Minibinder variants against ribosomal protein bS18

The binder covered a surface of small ribosomal subunit protein bS18 made up mainly of a helical stretch, rich in lysine and arginine at one end and hydrophobic at the other, and the C-terminal loop beyond it. Every structure and binding verdict here was computed, and none was measured.

Target sequence: MPKPRGNFRGKKRKKKKKSRFHEQAKCRFCREKIAEVDYKDVPGLTKMTTQQGKMFSRKRSGNCARHQRSSKRAIKRARFLALMPYVG

Starting minibinder, 82 residues: MFWRRFKRRVRRVLNEMGEYELANRVLNYIEDMERKGLLGIKPLNRVLQMVEEHLSDDKFDYFMDELFELAHEYRRENGLPQ

Backbone model:
């Protein structure tokens, strides 16, 4: 009994393949073999955030789970540092 | 004046999380840089690195939210744009 015909909110019945390999291939940082997202890469971080600075969902960003967490941390660091260009 | 507030807020937030050793390491680092006349954006970023490397994602998220509040308070008090 592999699956009941469950109907969850927002779920489309698609026959599209889903695999970890395709998620990693979609993730820019995995393709480039980047371990930690660079907070200094402002253009890259901006592409993953809303106008309020909120991180996109993993589906919207295309990041794998690991790089999503790394990006969230990098974005918060970058935004804070941008508020304080004249400290010291 | 920023750095005195920054040290105070960092110590308070990290202590609330039970991260007493991390708080001490961060404050000692900041004071060392202060004595050397090296405070600025690079030491600020280094502090954020030290904390990020030690804290869980949830604790780091909360820590950064507190720092954002400090940044906005400081900018408001000094007539800077929000």
């Amino acid at each position: 009994m592999p699956k009941p015909r469950g109907n969850f909110r927002g779920k489309k019945r698609k026959k599209k393949k889903k695999s970890r390999f395709h998620e990693q291939a979609k993730c820019r940082f995995c393709r480039e073999k980047i371990a930690e997202v660079d907070y200094k890469d402002v253009p890259g971080l901006t592409k993953m955030t809303t106008q309020q600075g909120k991180m996109f969902s993993r589906k919207r960003s295309g990041n794998c789970a690991r790089h999503q967490r790394s990006s969230k941390r990098a974005i918060k660091r970058a935004r804070f540092l941008a508020l304080m260009p004249y400290v010291g | 004046m920023f750095w005195r507030r920054f040290k105070r807020r960092v110590r308070r937030v990290l202590n609330e999380m039970g991260e007493y050793e991390l708080a001490n390491r961060v404050l000692n680092y900041i004071e060392d840089m202060e004595r050397k006349g090296l405070l600025g954006i690079k030491p600020l970023n280094r502090v954020l690195q030290m904390v990020e490397e030690h804290l869980s994602d949830d604790k780091f998220d909360y820590f950064m939210d507190e720092l954002f509040e400090l940044a906005h308070e400081y900018r408001r008090e000094n007539g800077l744009p929000q």

Each variant was made from the best design so far, the incumbent, and compared with it. All mutations were in the binder.

The thing to know about F68I is that it greatly strengthened the predicted interaction. The starting design could not be placed reliably on the target, whereas I68, on binder helix 4, lay against target K76, R79 and F80. A smaller aliphatic side chain may have fitted better than a ring between that phenylalanine and the carbon stems of the basic residues. This variant became the incumbent.

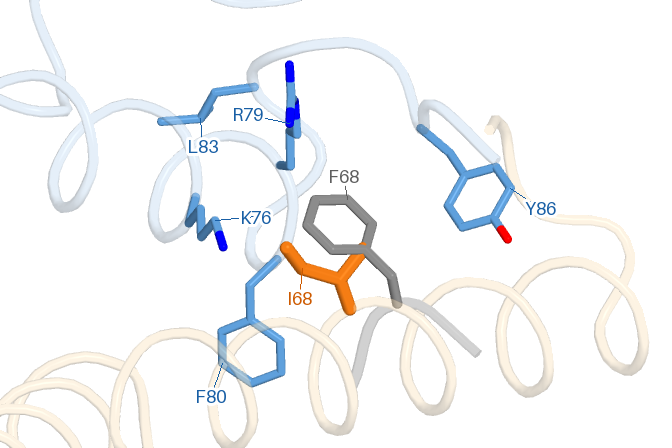
F68I, with the old side chain in gray, the new one in orange, and target K76, R79, F80, L83 and Y86 in blue. Only one of the repeated predictions is pictured each time, with dashes for its possible hydrogen bonds; the text follows the consensus of the predictions, so the two can differ.

My read on I41A/D57Q/I68M: a large loss in predicted affinity. Binder position 57, on helix 4, traded a salt bridge with target R69 for a hydrogen bond to R73, and the bridges from binder E52 and D61 to target R73 and K72 also went. M68 kept the isoleucine's partners and added target L83, while A41 met target Y86. Lost charge pairing was a plausible cause, though no mutation was isolated. The incumbent stayed.

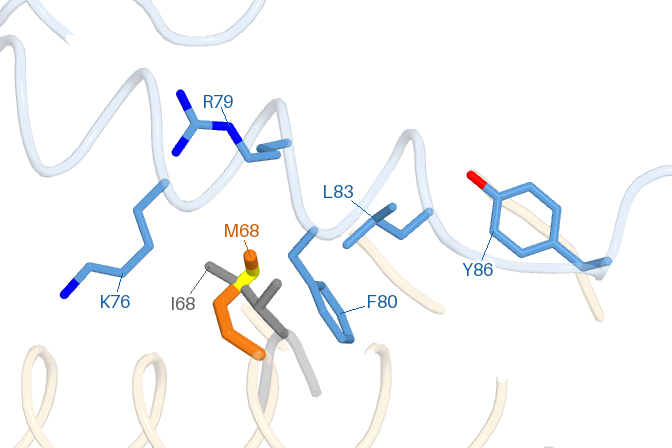
I68M beside target K76, R79, F80, L83 and Y86.

For the F2I/I41K/N45Q variant, the modelled affinity improved. On binder helix 1, F2 had only grazed target F80, whereas I2 rested on M84. On helix 3, position 41 went from brushing target L81 to lying against Y86, and position 45 exchanged a hydrogen bond to target Y39 for packing with Y39 and L81. Binder L44 also reached target M84. Broader hydrophobic coverage may have helped, and all three mutations were carried forward.

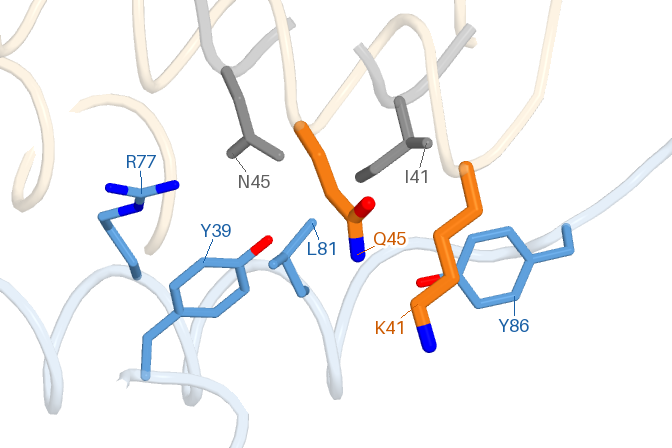
N45Q and I41K with target Y39, R77, L81 and Y86.

Q49K — predicted call: no real difference. Q49, on binder helix 3, had hydrogen-bonded to target R77, and the lysine found no lasting partner. That bond apparently contributed little. The incumbent kept Q49.

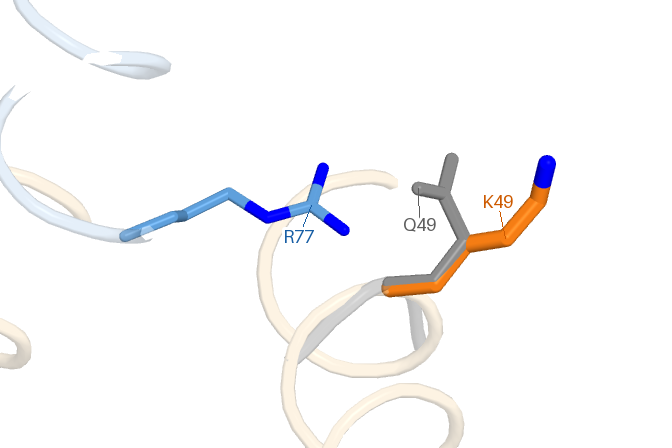
Q49K near target R77.

With Y74I on the binder, computed affinity increased relative to the incumbent. On helix 4, the tyrosine had contacted only target P85, while the isoleucine spanned M84, P85 and Y86. Binder L44 gained target V87, binder A71 gained target M84, and binder I2 moved from target M84 to Y86, which binder K41 released. The compact side chain seemed to let the target's hydrophobic tail settle more closely. This became the incumbent.

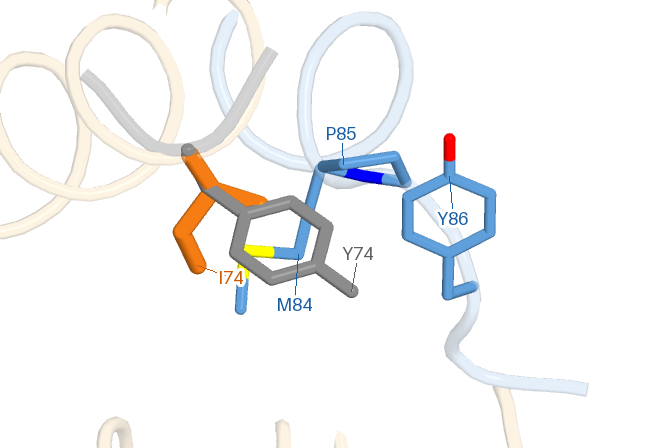
Y74I with target M84, P85 and Y86.

The main point about W3L is that it weakened the predicted interaction. Either side chain at this helix 1 position touched target V87, but binder L44 lost target F80 and L81, and binder I2 slid from target Y86 to V87. New contacts, including a hydrogen bond from binder H72 to target R79, did not compensate. The bulky indole may have supported the neighbouring packing, and W3 was retained.

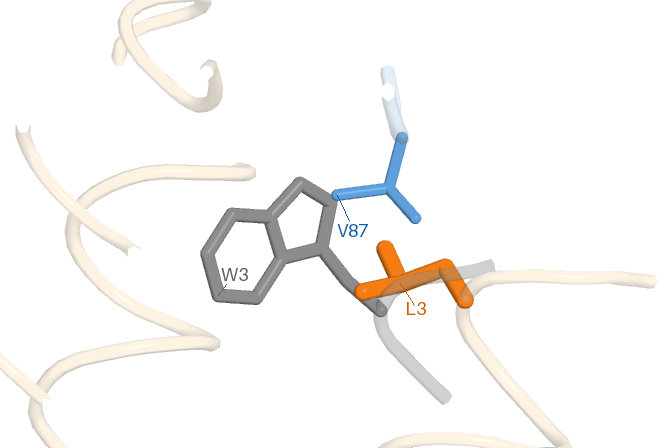
W3L beside target V87.

My read on L48I: probably a loss in modelled affinity. L48, on binder helix 3, had reached target R77, F80 and L81. The isoleucine missed L81, although binder K41 now packed there. Because the two side chains are isomers, shape was the likely issue, with branching nearer the backbone suiting this spot less well. The mutation was dropped.

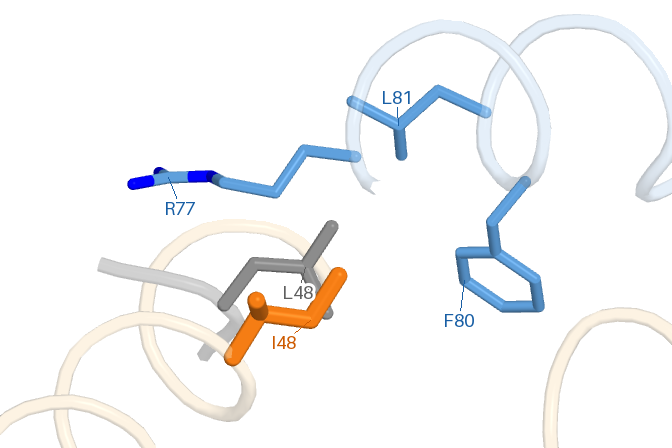
L48I with target R77, F80 and L81.

For the D65E/L67M/L80I variant, the predicted affinity declined. On binder helix 4, E65 preserved the salt bridge to target K76, and M67 stayed on target F80. In the binder's terminal loop, L80 had covered target P85 and Y86, but I80 held only P85. That was the visible loss, though the blame could not be assigned to one mutation. None was kept.

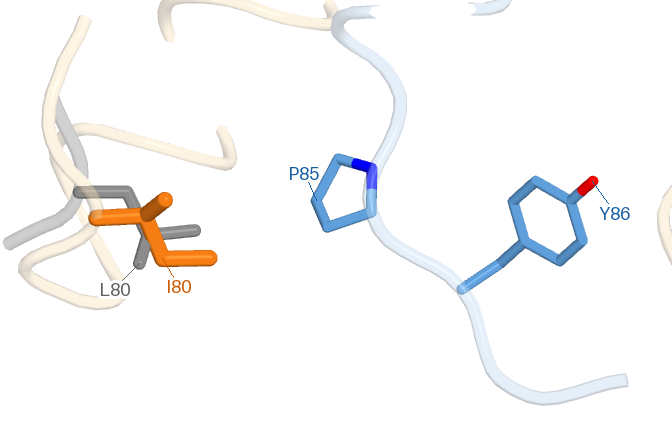
Binder mutation L80I beside target P85 and Y86.

F6M — computed call: about the same. Methionine on binder helix 1 contacted target F80 and M84 as phenylalanine had, and binder L70 picked up target M84. A flexible hydrophobic chain seemed an adequate substitute for the ring. The incumbent retained F6.

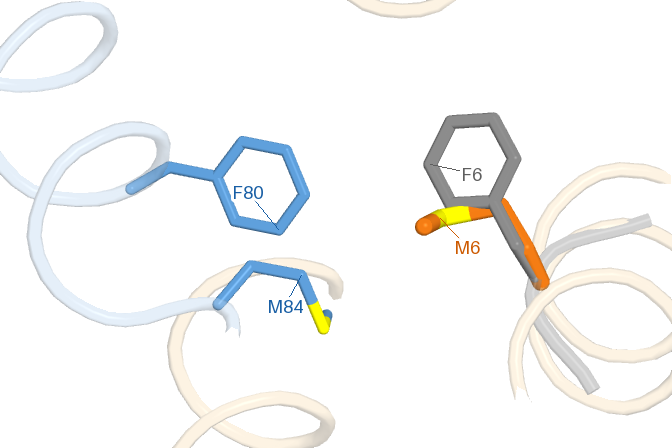
F6M with target F80 and M84.

With K41N on the binder, expected affinity roughly matched the incumbent's. The lysine's hydrogen bond to the backbone of target L81 gave way to a glancing contact with V87, while binder Q45 gained a hydrogen bond to target Y39. Either the changes offset each other or neither mattered much. K41 stayed.

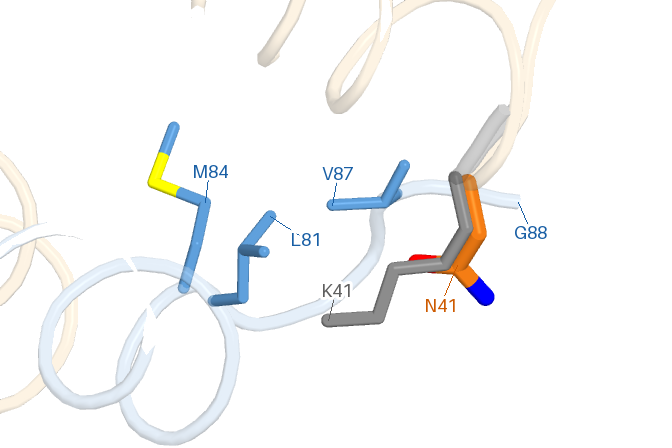
K41N among target L81, M84, V87 and G88.

The thing to know about D57R is that it sharply weakened the modelled interaction. The aspartate had formed salt bridges with target R69 and R73, and the arginine put a positive charge against both. The bridge from binder D61 to target K72 was lost too. Repulsion in place of attraction was the likely explanation, and new hydrogen bonds elsewhere did not make up for it. The variant was set aside.

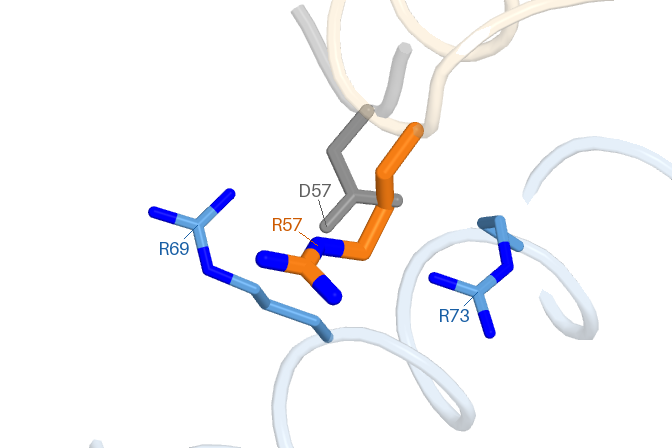
D57R beside target R69 and R73.

My read on L44I/L48D/E52V: a steep fall in predicted affinity. All three sat on binder helix 3. D48 gained a salt bridge to target R77 but gave up F80 and L81, and I44 kept target F80 while swapping L81 and V87 for M84 and Y86. V52 escaped the like charge of target E36 but forfeited bridges to R73 and R77. Losses of both hydrophobic cover and charge pairing may have contributed. The incumbent was unchanged.

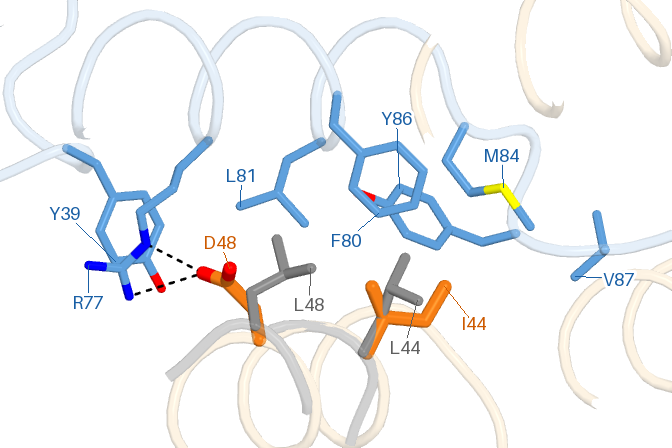
L44I and L48D with target residues including R77, F80, L81, M84, Y86 and V87.

For the R75Y variant, the computed affinity declined sharply. On binder helix 4, tyrosine preserved the arginine's packing and backbone hydrogen bond with target L83, but lost P85. Binder I74 also came off target M84 and P85, and binder L48 off target R77. The long, flexible arginine may have held the target's tail in a way that a rigid ring could not. R75 remained.

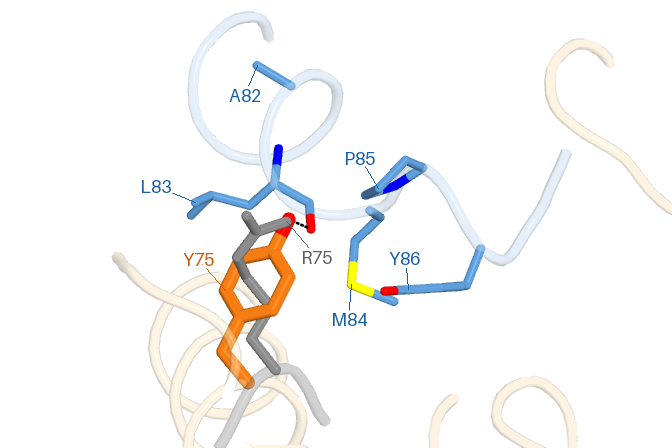
R75Y with target A82, L83, M84, P85 and Y86.

L48Y/Q49W/D65W — predicted call: far worse. The original residues had supplied packing against target R77, F80 and L81, a hydrogen bond to R77 and a salt bridge to K76. With three large aromatics in their place, no reliable binding arrangement emerged. Crowding was conceivable, but there were no trustworthy contacts to explain the result. The variant was discarded.

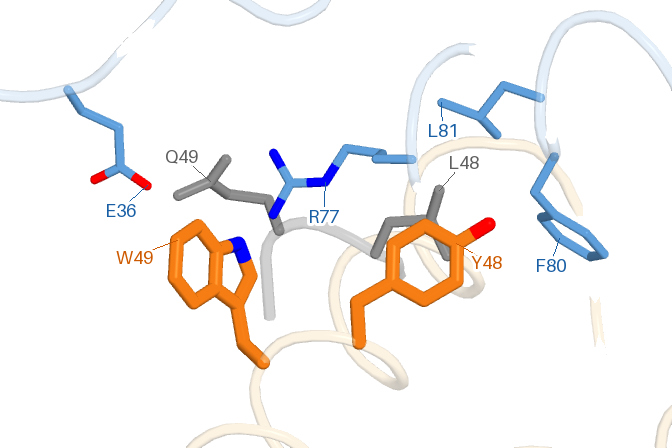
L48Y and Q49W with target E36, R77, F80 and L81.

With G40S/Q49D/H72K on the binder, predicted affinity decreased relative to the incumbent. Loop position 40 went from skimming target V87 to a backbone hydrogen bond with Y86. D49 turned the hydrogen bond with target R77 into a salt bridge, and binder K72, on helix 4, lay on target L83 as the histidine had. These contacts did not explain the decline. Nothing was carried forward.

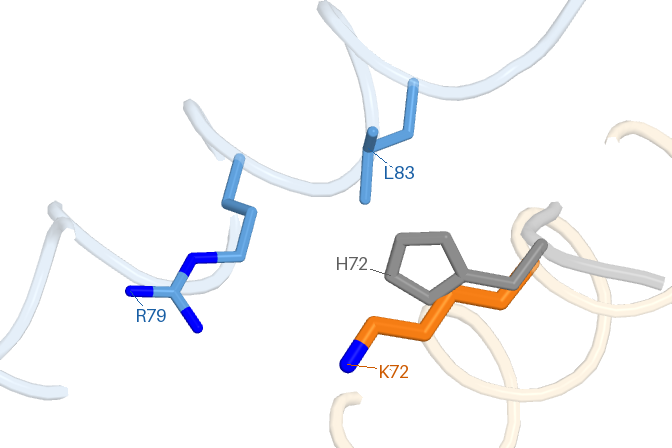
Binder mutation H72K near target R79 and L83.

The main point about I2F is that it weakened the computed interaction. Restoring the starting phenylalanine moved position 2 from target Y86 to M84 and V87, and binder I74, R75 and L80 all lost target P85. The ring seemed to displace the tail, suggesting that isoleucine was useful in its own right, at least in this background. I2 was kept.

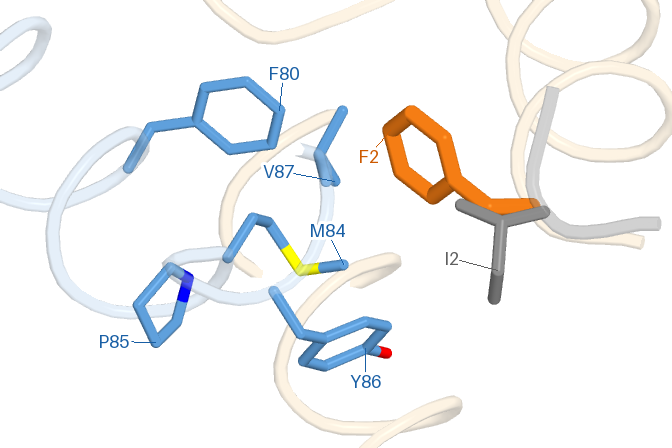
I2F with target F80, M84, P85, Y86 and V87.

My read on L70V/I74E/R75E: a large loss in expected affinity. On binder helix 4, V70 lost a faint contact with target M84, E74 held none of target M84, P85 and Y86, and E75 only grazed target L83, without the backbone hydrogen bond. Binder I2 and L44 also lost contacts. Two carboxylates probably suited this nonpolar stretch poorly, although the mutations were not tested separately. The incumbent stood.

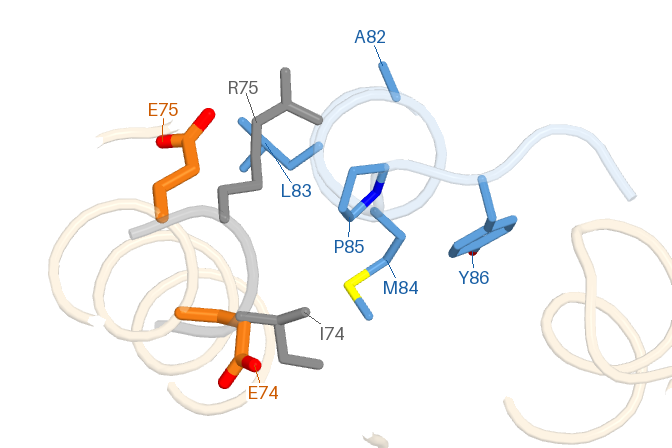
R75E and I74E with target A82, L83, M84, P85 and Y86.

The best design overall carried F2I/I41K/N45Q/F68I/Y74I. It had a confidently modelled interface and was predicted to bind far better than the start.

Final sequence: MIWRRFKRRVRRVLNEMGEYELANRVLNYIEDMERKGLLGKKPLQRVLQMVEEHLSDDKFDYFMDELIELAHEIRRENGLPQ

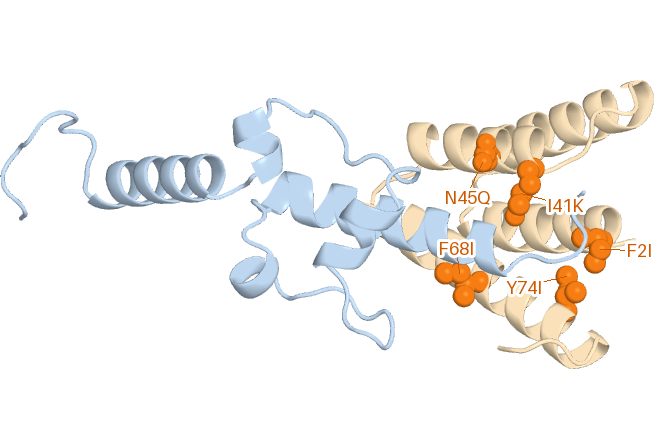
The final complex, with the target in pale blue, the binder in pale orange and the side chains that differ from the start as orange spheres.

Taken together, the predictions favored a binder that matched three parts of this target. Opposite the basic residues R69, K72, R73, K76 and R77, they favored acidic side chains, supplied by binder E52, D57, D61 and D65, with the clearest evidence at D57. Around target F80 and L81, they favored hydrophobic side chains of particular shape: isoleucine over phenylalanine at binder position 68 and leucine over isoleucine at 48, alongside binder L44, M64 and L67. Along target L83 to V87, they favored compact isoleucines at binder positions 2 and 74, tryptophan at 3 and arginine at 75.

Binder positions 6, 41 and 49 each tolerated the single substitution tried, without predicted gain. The changes to avoid were a positive charge at 57, aromatic rings in place of binder I2, I68, I74 or R75 and, on the weaker evidence of combined mutations, acids facing the target's hydrophobic surface or several bulky aromatics added at once. The predictions did not favor variants that gained a salt bridge or hydrogen bond while giving up packing on target F80 and L81.